# A minibinder against the host attachment protein of Aerosticca soli

The starting design is a helical minibinder of 63 residues that lays its second helix across the target, the host attachment protein of Aerosticca soli.

Target sequence: MWFLVADNGRARVVEYRLPDKAWQEVACFDNPDAHLPVHEIARDRPPRVDESAAPGHHAIEPHTTPREKTAQQFARQLSDFLLKAAQENRYDKLVLVSPPRFLGVLREHLDEACKARLWDELQHDYTTLTFEELRDRLAKLELKF

Starting binder sequence: SPILDEFYEAYEEAKEKGYRKLENILFYFFMRYAYLEDEGEFGEEERRKARKILEELKKMLNQ

In silico complex, binder last:
Amino acid sequence: MWFLVADNGRARVVEYRLPDKAWQEVACFDNPDAHLPVHEIARDRPPRVDESAAPGHHAIEPHTTPREKTAQQFARQLSDFLLKAAQENRYDKLVLVSPPRFLGVLREHLDEACKARLWDELQHDYTTLTFEELRDRLAKLELKF
Amino acid sequence: SPILDEFYEAYEEAKEKGYRKLENILFYFFMRYAYLEDEGEFGEEERRKARKILEELKKMLNQ
């Protein structure tokens, strides 16, 4: 069983394994761009050309802000890792543990193979806990049946 | 602990039979009660509750 414990800045993958009853952290990810100034993360964004020959000729602003794009890129990275691990049969049960906003982004990027293993989604930000504290919180989660 | 061994055996049976929901339920209760035992919080009342739950889940295995 795997828990993905994530927010937009950090993710931790925790395994609970039978029959040995082992808890271990099997991966950790950082999103350094989560703390960059907007102009640093926006430099990959296509430039806009304003043509003011008449009213209403301006380009429509994209729906995605630079910070949202960074979160989507991080969620894509996590999704790719979870997909590869699923294909390698490293887990058969997946729980997502994340704040609501990032949890929505994660859900949009998960592949069908990951979703087929998805047991539950819980709205918590546990990314900064010690491993012992994290284990204790995860062991006490009330999962849906 | 005998009760935990019985939960594990039931989990393995549910997994082999392809009873995915029952497998998950048994996995969850094993994880929960193994944690409580390691923390010294798996007392007589908790063991009694665990026994009752296991008996109900075993009935579902035999359907």

In the middle of helix 2, binder F27, Y28, F30 and M31 cover a largely hydrophobic target surface that includes Y16, L18, W23 and W119. Salt bridges flank this core, joining binder E23 to target K93 and binder E39 to target R135. From helix 1, binder Y8 and Y11 lean on target L18.

All structures and outcomes here are computed rather than measured, so real binding may differ. Each round mutates the baseline, meaning the best design so far.

## Helix 2 and the target's C-terminal stretch

Round 1 makes I25M, and according to the prediction this variant binds the target better than the starting design. Both side chains rest against target F145, the last residue of the chain. Elsewhere, binder F27 gains target W119 and binder A34 gains target K21, while binder N24 loses its packing against target K93 and binder M31 loses target M1. Flexible, unbranched methionine may let the helix settle differently. I25M is carried forward.

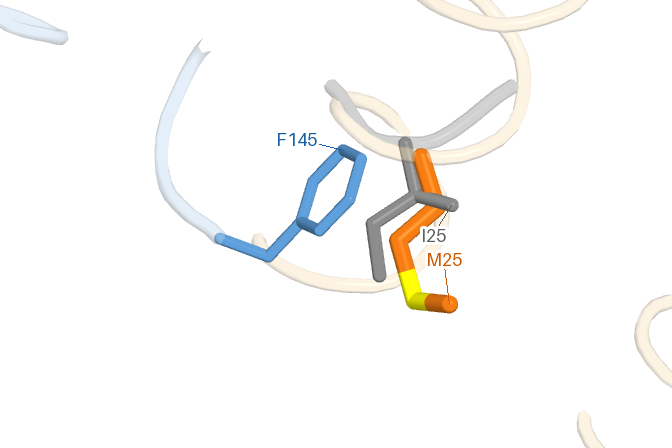
I25M beside target F145, with the old side chain in gray, the new one in orange and the target in blue. Dashes in these pictures mark polar contacts in a single prediction; the discussion ignores those that don't recur across predictions.

Round 2 makes R32K, which is expected to outperform the baseline. The arginine only grazes target A139, K140, L141 and E142, whereas the lysine donates hydrogen bonds to the backbone of A139, K140 and L141. A target helix ends here, and a compact ammonium group plausibly suits the carbonyls left exposed at such an end. R32K joins the baseline.

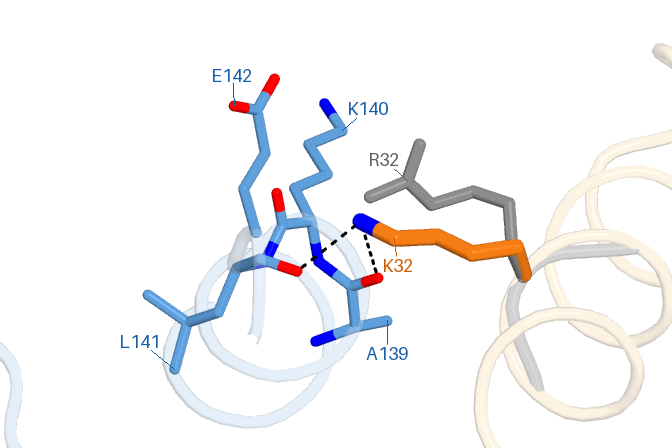
R32K with target A139, K140, L141 and E142.

## Around target Y16 and L18

Round 3 makes M31I, and the predicted effect on binding is negative. In the middle of helix 2, methionine lies against target Y16 and W23. Isoleucine keeps Y16 but trades W23 for target A139. Binder F30 also gains target Y16, and binder A34 loses target K21. The shorter, branched side chain seems to fit less well among its present neighbors, and the baseline stays as it is.

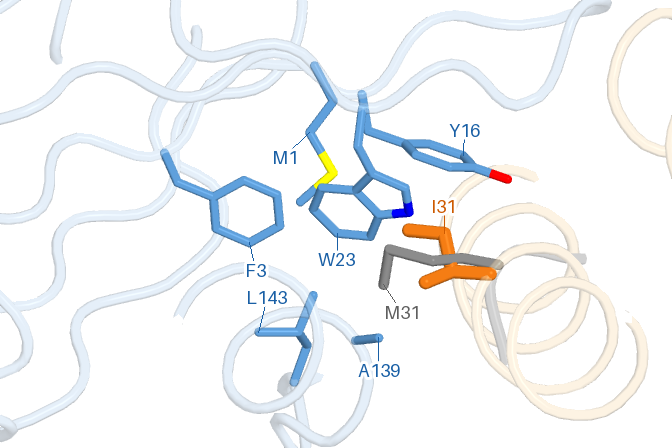
M31I among target M1, F3, Y16, W23, A139 and L143.

Round 4 makes Y8F in helix 1, with no departure from the baseline in computed affinity. Either ring sits against target L18 and P19, which suggests that the hydroxyl adds little. The binder keeps Y8.

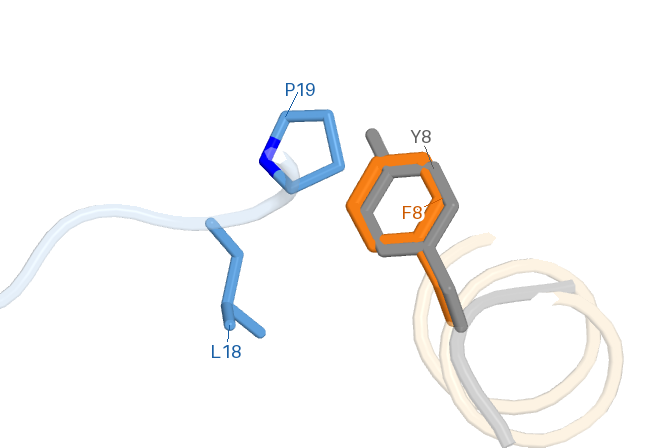
Y8F next to target L18 and P19.

Round 5 combines F27V and M31I, and the prediction has this variant binding better than the baseline. Binder F27 spans target M1, Y16, L18, K93 and W119, while the smaller valine retains only L18 and W119. Binder I31 holds the methionine's partners, target Y16 and W23, and adds target M1 and A139. Binder F30 spreads onto target Y16 and P19, and binder R20 bonds to the backbone of target A116, although binder Y11 leaves target L18.

Compare round 3, where isoleucine alone is unfavorable and misses target W23. Positions 27 and 31 lie one helical turn apart, so removing the bulky ring may let isoleucine seat more fully. F27V is not tested alone, and the credit belongs to the pair. Both mutations are carried forward.

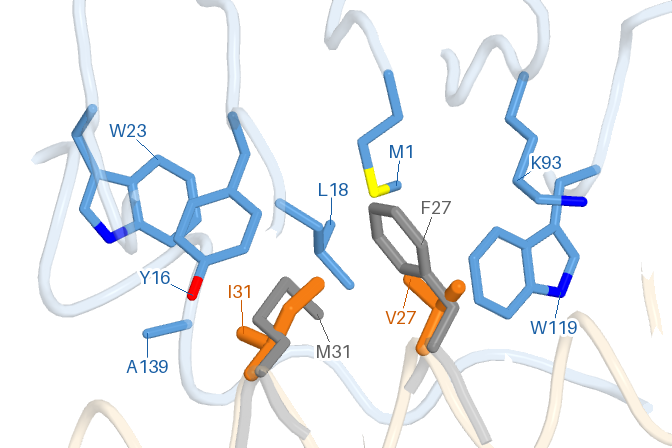
F27V and M31I with target M1, Y16, L18, W23, K93, W119 and A139.

## The margins of the interface

Round 6 makes F7Y, which is expected to match the baseline. This helix 1 position has no lasting contact with the target as either residue, so the added hydroxyl finds no partner there. Binder I31 loses target M1 at no evident cost. The mutation is not kept.

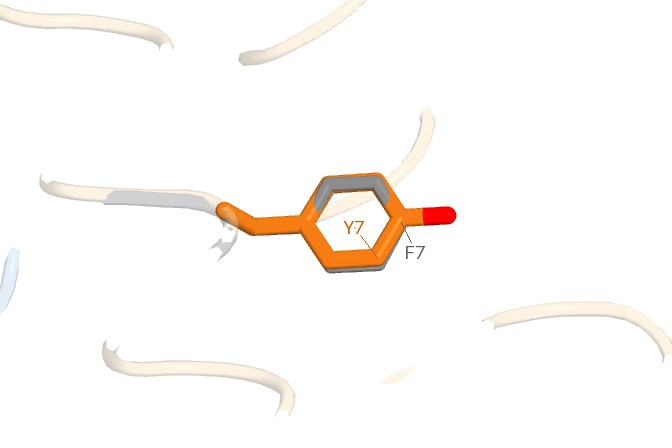
F7Y, with no target residue near enough to be drawn.

Round 7 makes A34Y in helix 2, and the modelled effect on binding is negative. Tyrosine touches target K21, as alanine does, but the salt bridge from binder E37 to that lysine disappears. Binder F30 loses target P19 and binder I31 loses target M1, while binder Y11 regains target L18. A reasonable inference is that the large ring crowds this edge and disturbs its neighbors. Alanine stays.

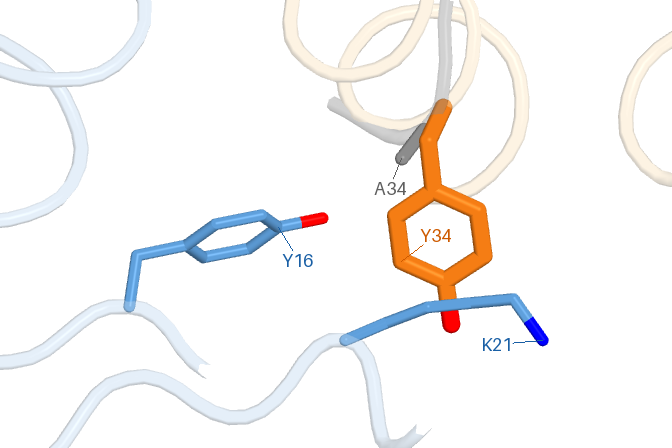
A34Y beside target Y16 and K21.

Round 8 makes F29Y, and predicted affinity is level with the baseline. Both rings merely brush target F145 from helix 2, so the hydroxyl has little opportunity to matter. The binder keeps F29.

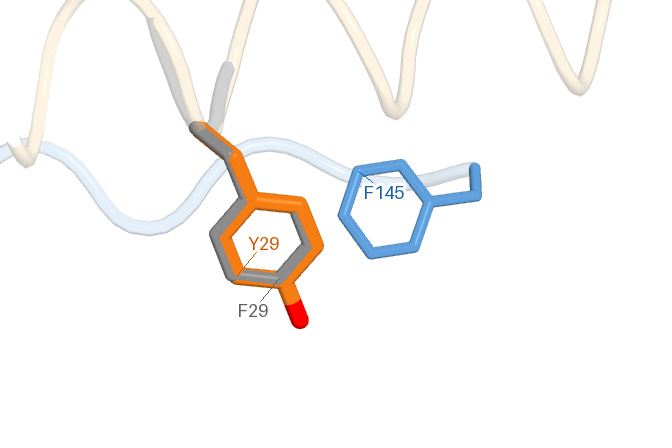
F29Y near target F145.

## Along the binding face of helix 2

Round 9 pairs E23S with Y35H, and according to the prediction the variant binds no differently from the baseline. Binder E23 forms a salt bridge with target K93 but also sits near the negative charge of target D92. Serine removes both the attraction and the repulsion and hydrogen-bonds to K93, which may be an even trade.

Histidine at binder position 35 preserves the tyrosine's hydrogen bond to target D136 and its fit against target D136, A139 and K140. Among other shifts, target D92 gains a hydrogen bond from binder Y11 and loses its salt bridge with binder K15. Neither mutation is kept.

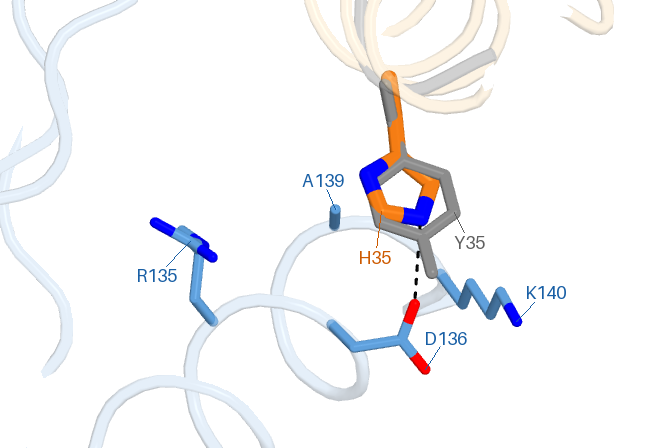
Y35H with target R135, D136, A139 and K140.

Round 10 makes Y35H alone, and the variant is expected to equal the baseline. Again the hydrogen bond and the packing survive, so either polar aromatic ring appears to serve. This also argues against a gain and a loss cancelling between the two mutations of round 9. Tyrosine stays.

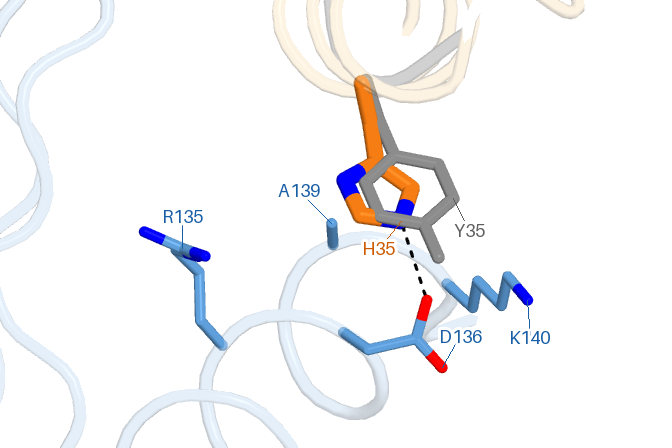
Y35H as a single mutation, beside target R135, D136, A139 and K140.

Round 11 combines Y28M and F30Q, and the computed effect on binding is negative. Methionine keeps the tyrosine's contacts with target W119, L143 and F145 but drops E142. Binder F30 covers target Y16, L18, P19 and K21, of which glutamine reaches only L18.

The losses spread: binder V27 parts from target L18, binder I31 from target M1, and binder R20 from target A116, although binder Y11 returns to L18. Replacing two broad rings with flexible chains probably thins the hydrophobic core, but neither mutation can be blamed separately. The baseline stands.

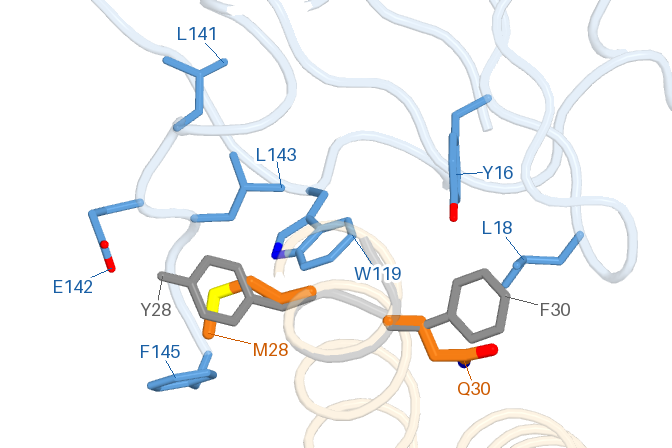
Y28M and F30Q with target Y16, L18, W119, E142, L143 and F145.

## Helix 1 and the adjoining turns of helix 2

Round 12 pairs F7Y with E23S, with no change from the baseline in predicted affinity. Binder position 7 again stays clear of the target, and serine again replaces the salt bridge to target K93 with a hydrogen bond. Target D92 exchanges binder K15 for binder Y11, and binder R20 bonds to the backbone of target L118. This polar rim seems to allow several equivalent arrangements. Neither mutation is kept.

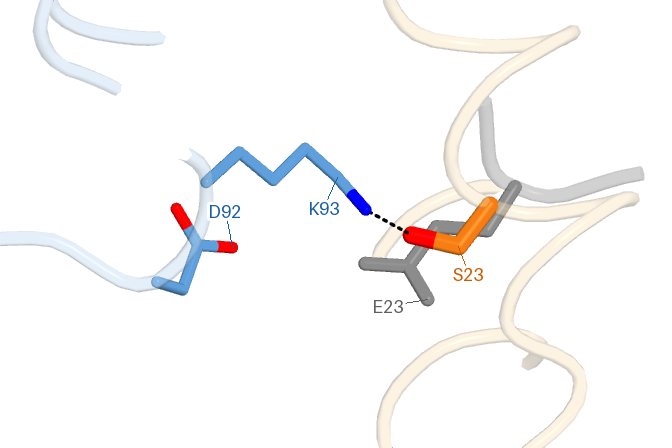
E23S beside target D92 and K93.

Round 13 makes E16R in helix 1, and the variant is predicted to bind about as well as the baseline. Neither side chain engages the target steadily, which probably explains why reversing the charge matters so little. A salt bridge appears elsewhere, between binder D38 and target K21, without evident benefit. The binder keeps E16.

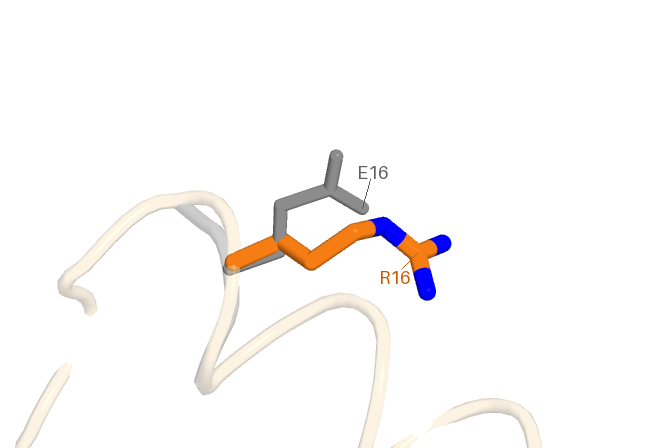
E16R, with no target residue within drawing distance.

Round 14 makes K21E in the binder's helix 2, and the baseline is expected to be matched. Lysine and glutamate both lie against target F145, suggesting that this contact uses the carbon stem of the side chain and is indifferent to its charge. Binder Y28 gains a hydrogen bond to target E142, while binder R20 loses its bond to target A116. The mutation is set aside.

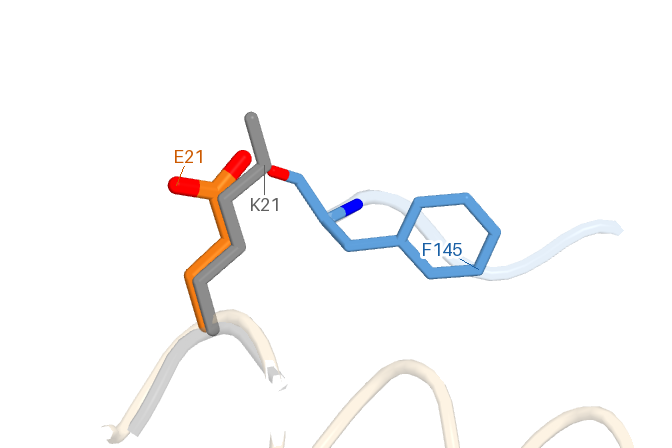
Binder mutation K21E next to target F145.

Round 15 makes R20A, and the predicted effect on binding is neutral. The arginine, early in helix 2, hydrogen-bonds to the backbone of target A116 but brings positive charge close to target K93. Alanine does neither, so the lost bond and the relieved repulsion may cancel, or both may be minor. Arginine stays.

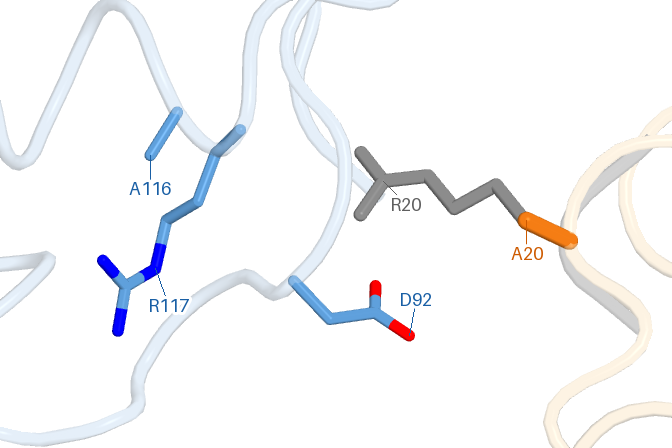
R20A with target D92, A116 and R117.

Round 16 makes L4Q in helix 1, and modelled affinity does not depart from the baseline. Leucine only skims target K21, whereas glutamine rests against it. Binder Y11 regains target L18, and binder R20 loses its bond to target A116. A closer contact at the edge need not improve a design, and the binder keeps L4.

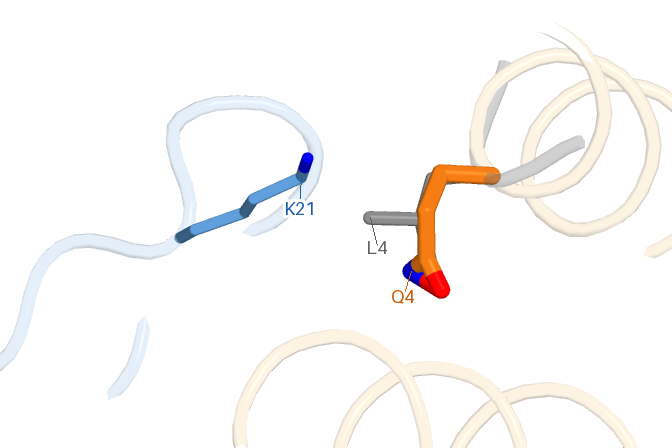
L4Q beside target K21.

Round 17 combines E23S and F30H, and the prediction puts binding on a par with the baseline. Serine once more swaps the salt bridge to target K93 for a hydrogen bond, with rim adjustments much like those of round 12. Histidine gives up target P19 but still covers target Y16, L18 and K21, and it adds a hydrogen bond to Y16. Set beside the glutamine of round 11, this suggests that a flat ring is useful at position 30, although both rounds include a second mutation. The baseline is unchanged.

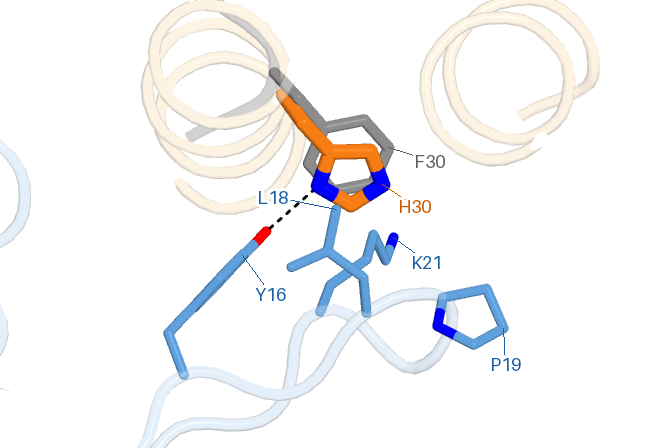
F30H with target Y16, L18, P19 and K21.

## The whole interface

The best design is the one from round 5, carrying I25M, F27V, M31I and R32K. It is predicted to bind far better than the starting design, and its interface is modelled with confidence.

Final binder sequence: SPILDEFYEAYEEAKEKGYRKLENMLVYFFIKYAYLEDEGEFGEEERRKARKILEELKKMLNQ

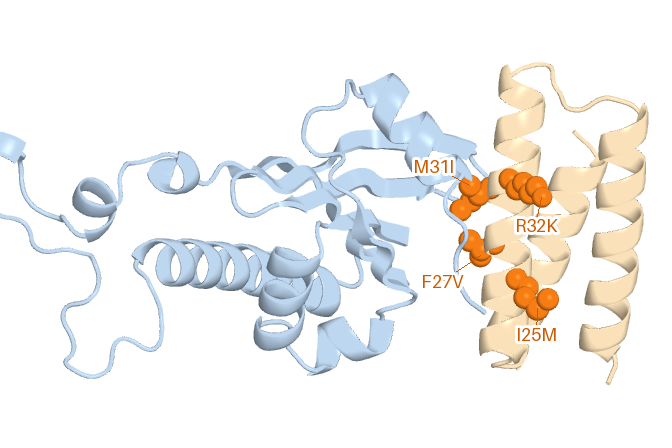
The final complex, with the target in pale blue, the binder in pale orange and the side chains that differ from the start as orange spheres.

The predictions favor a binder whose second helix presents a closely fitted hydrophobic face. At its center are binder V27 and I31, a pair of branched aliphatic side chains that together meet target M1, Y16, L18, W23, W119 and A139. Rings at binder positions 28 and 30 flank them, and methionine at 25 lies against target F145. Lysine is favored over arginine at 32, although its backbone hydrogen bonds are not among the steady contacts of the final model. Position 34 suits a small residue, and position 35 accepts tyrosine or histidine as a partner for target D136.

The predictions disfavor a bulky tyrosine at binder position 34, isoleucine at 31 while phenylalanine remains at 27, and the loss of both rings at 28 and 30. The changes tried on helix 1 and the charged rim make little computed difference, so the fit of neighboring side chains along helix 2 deserves attention first.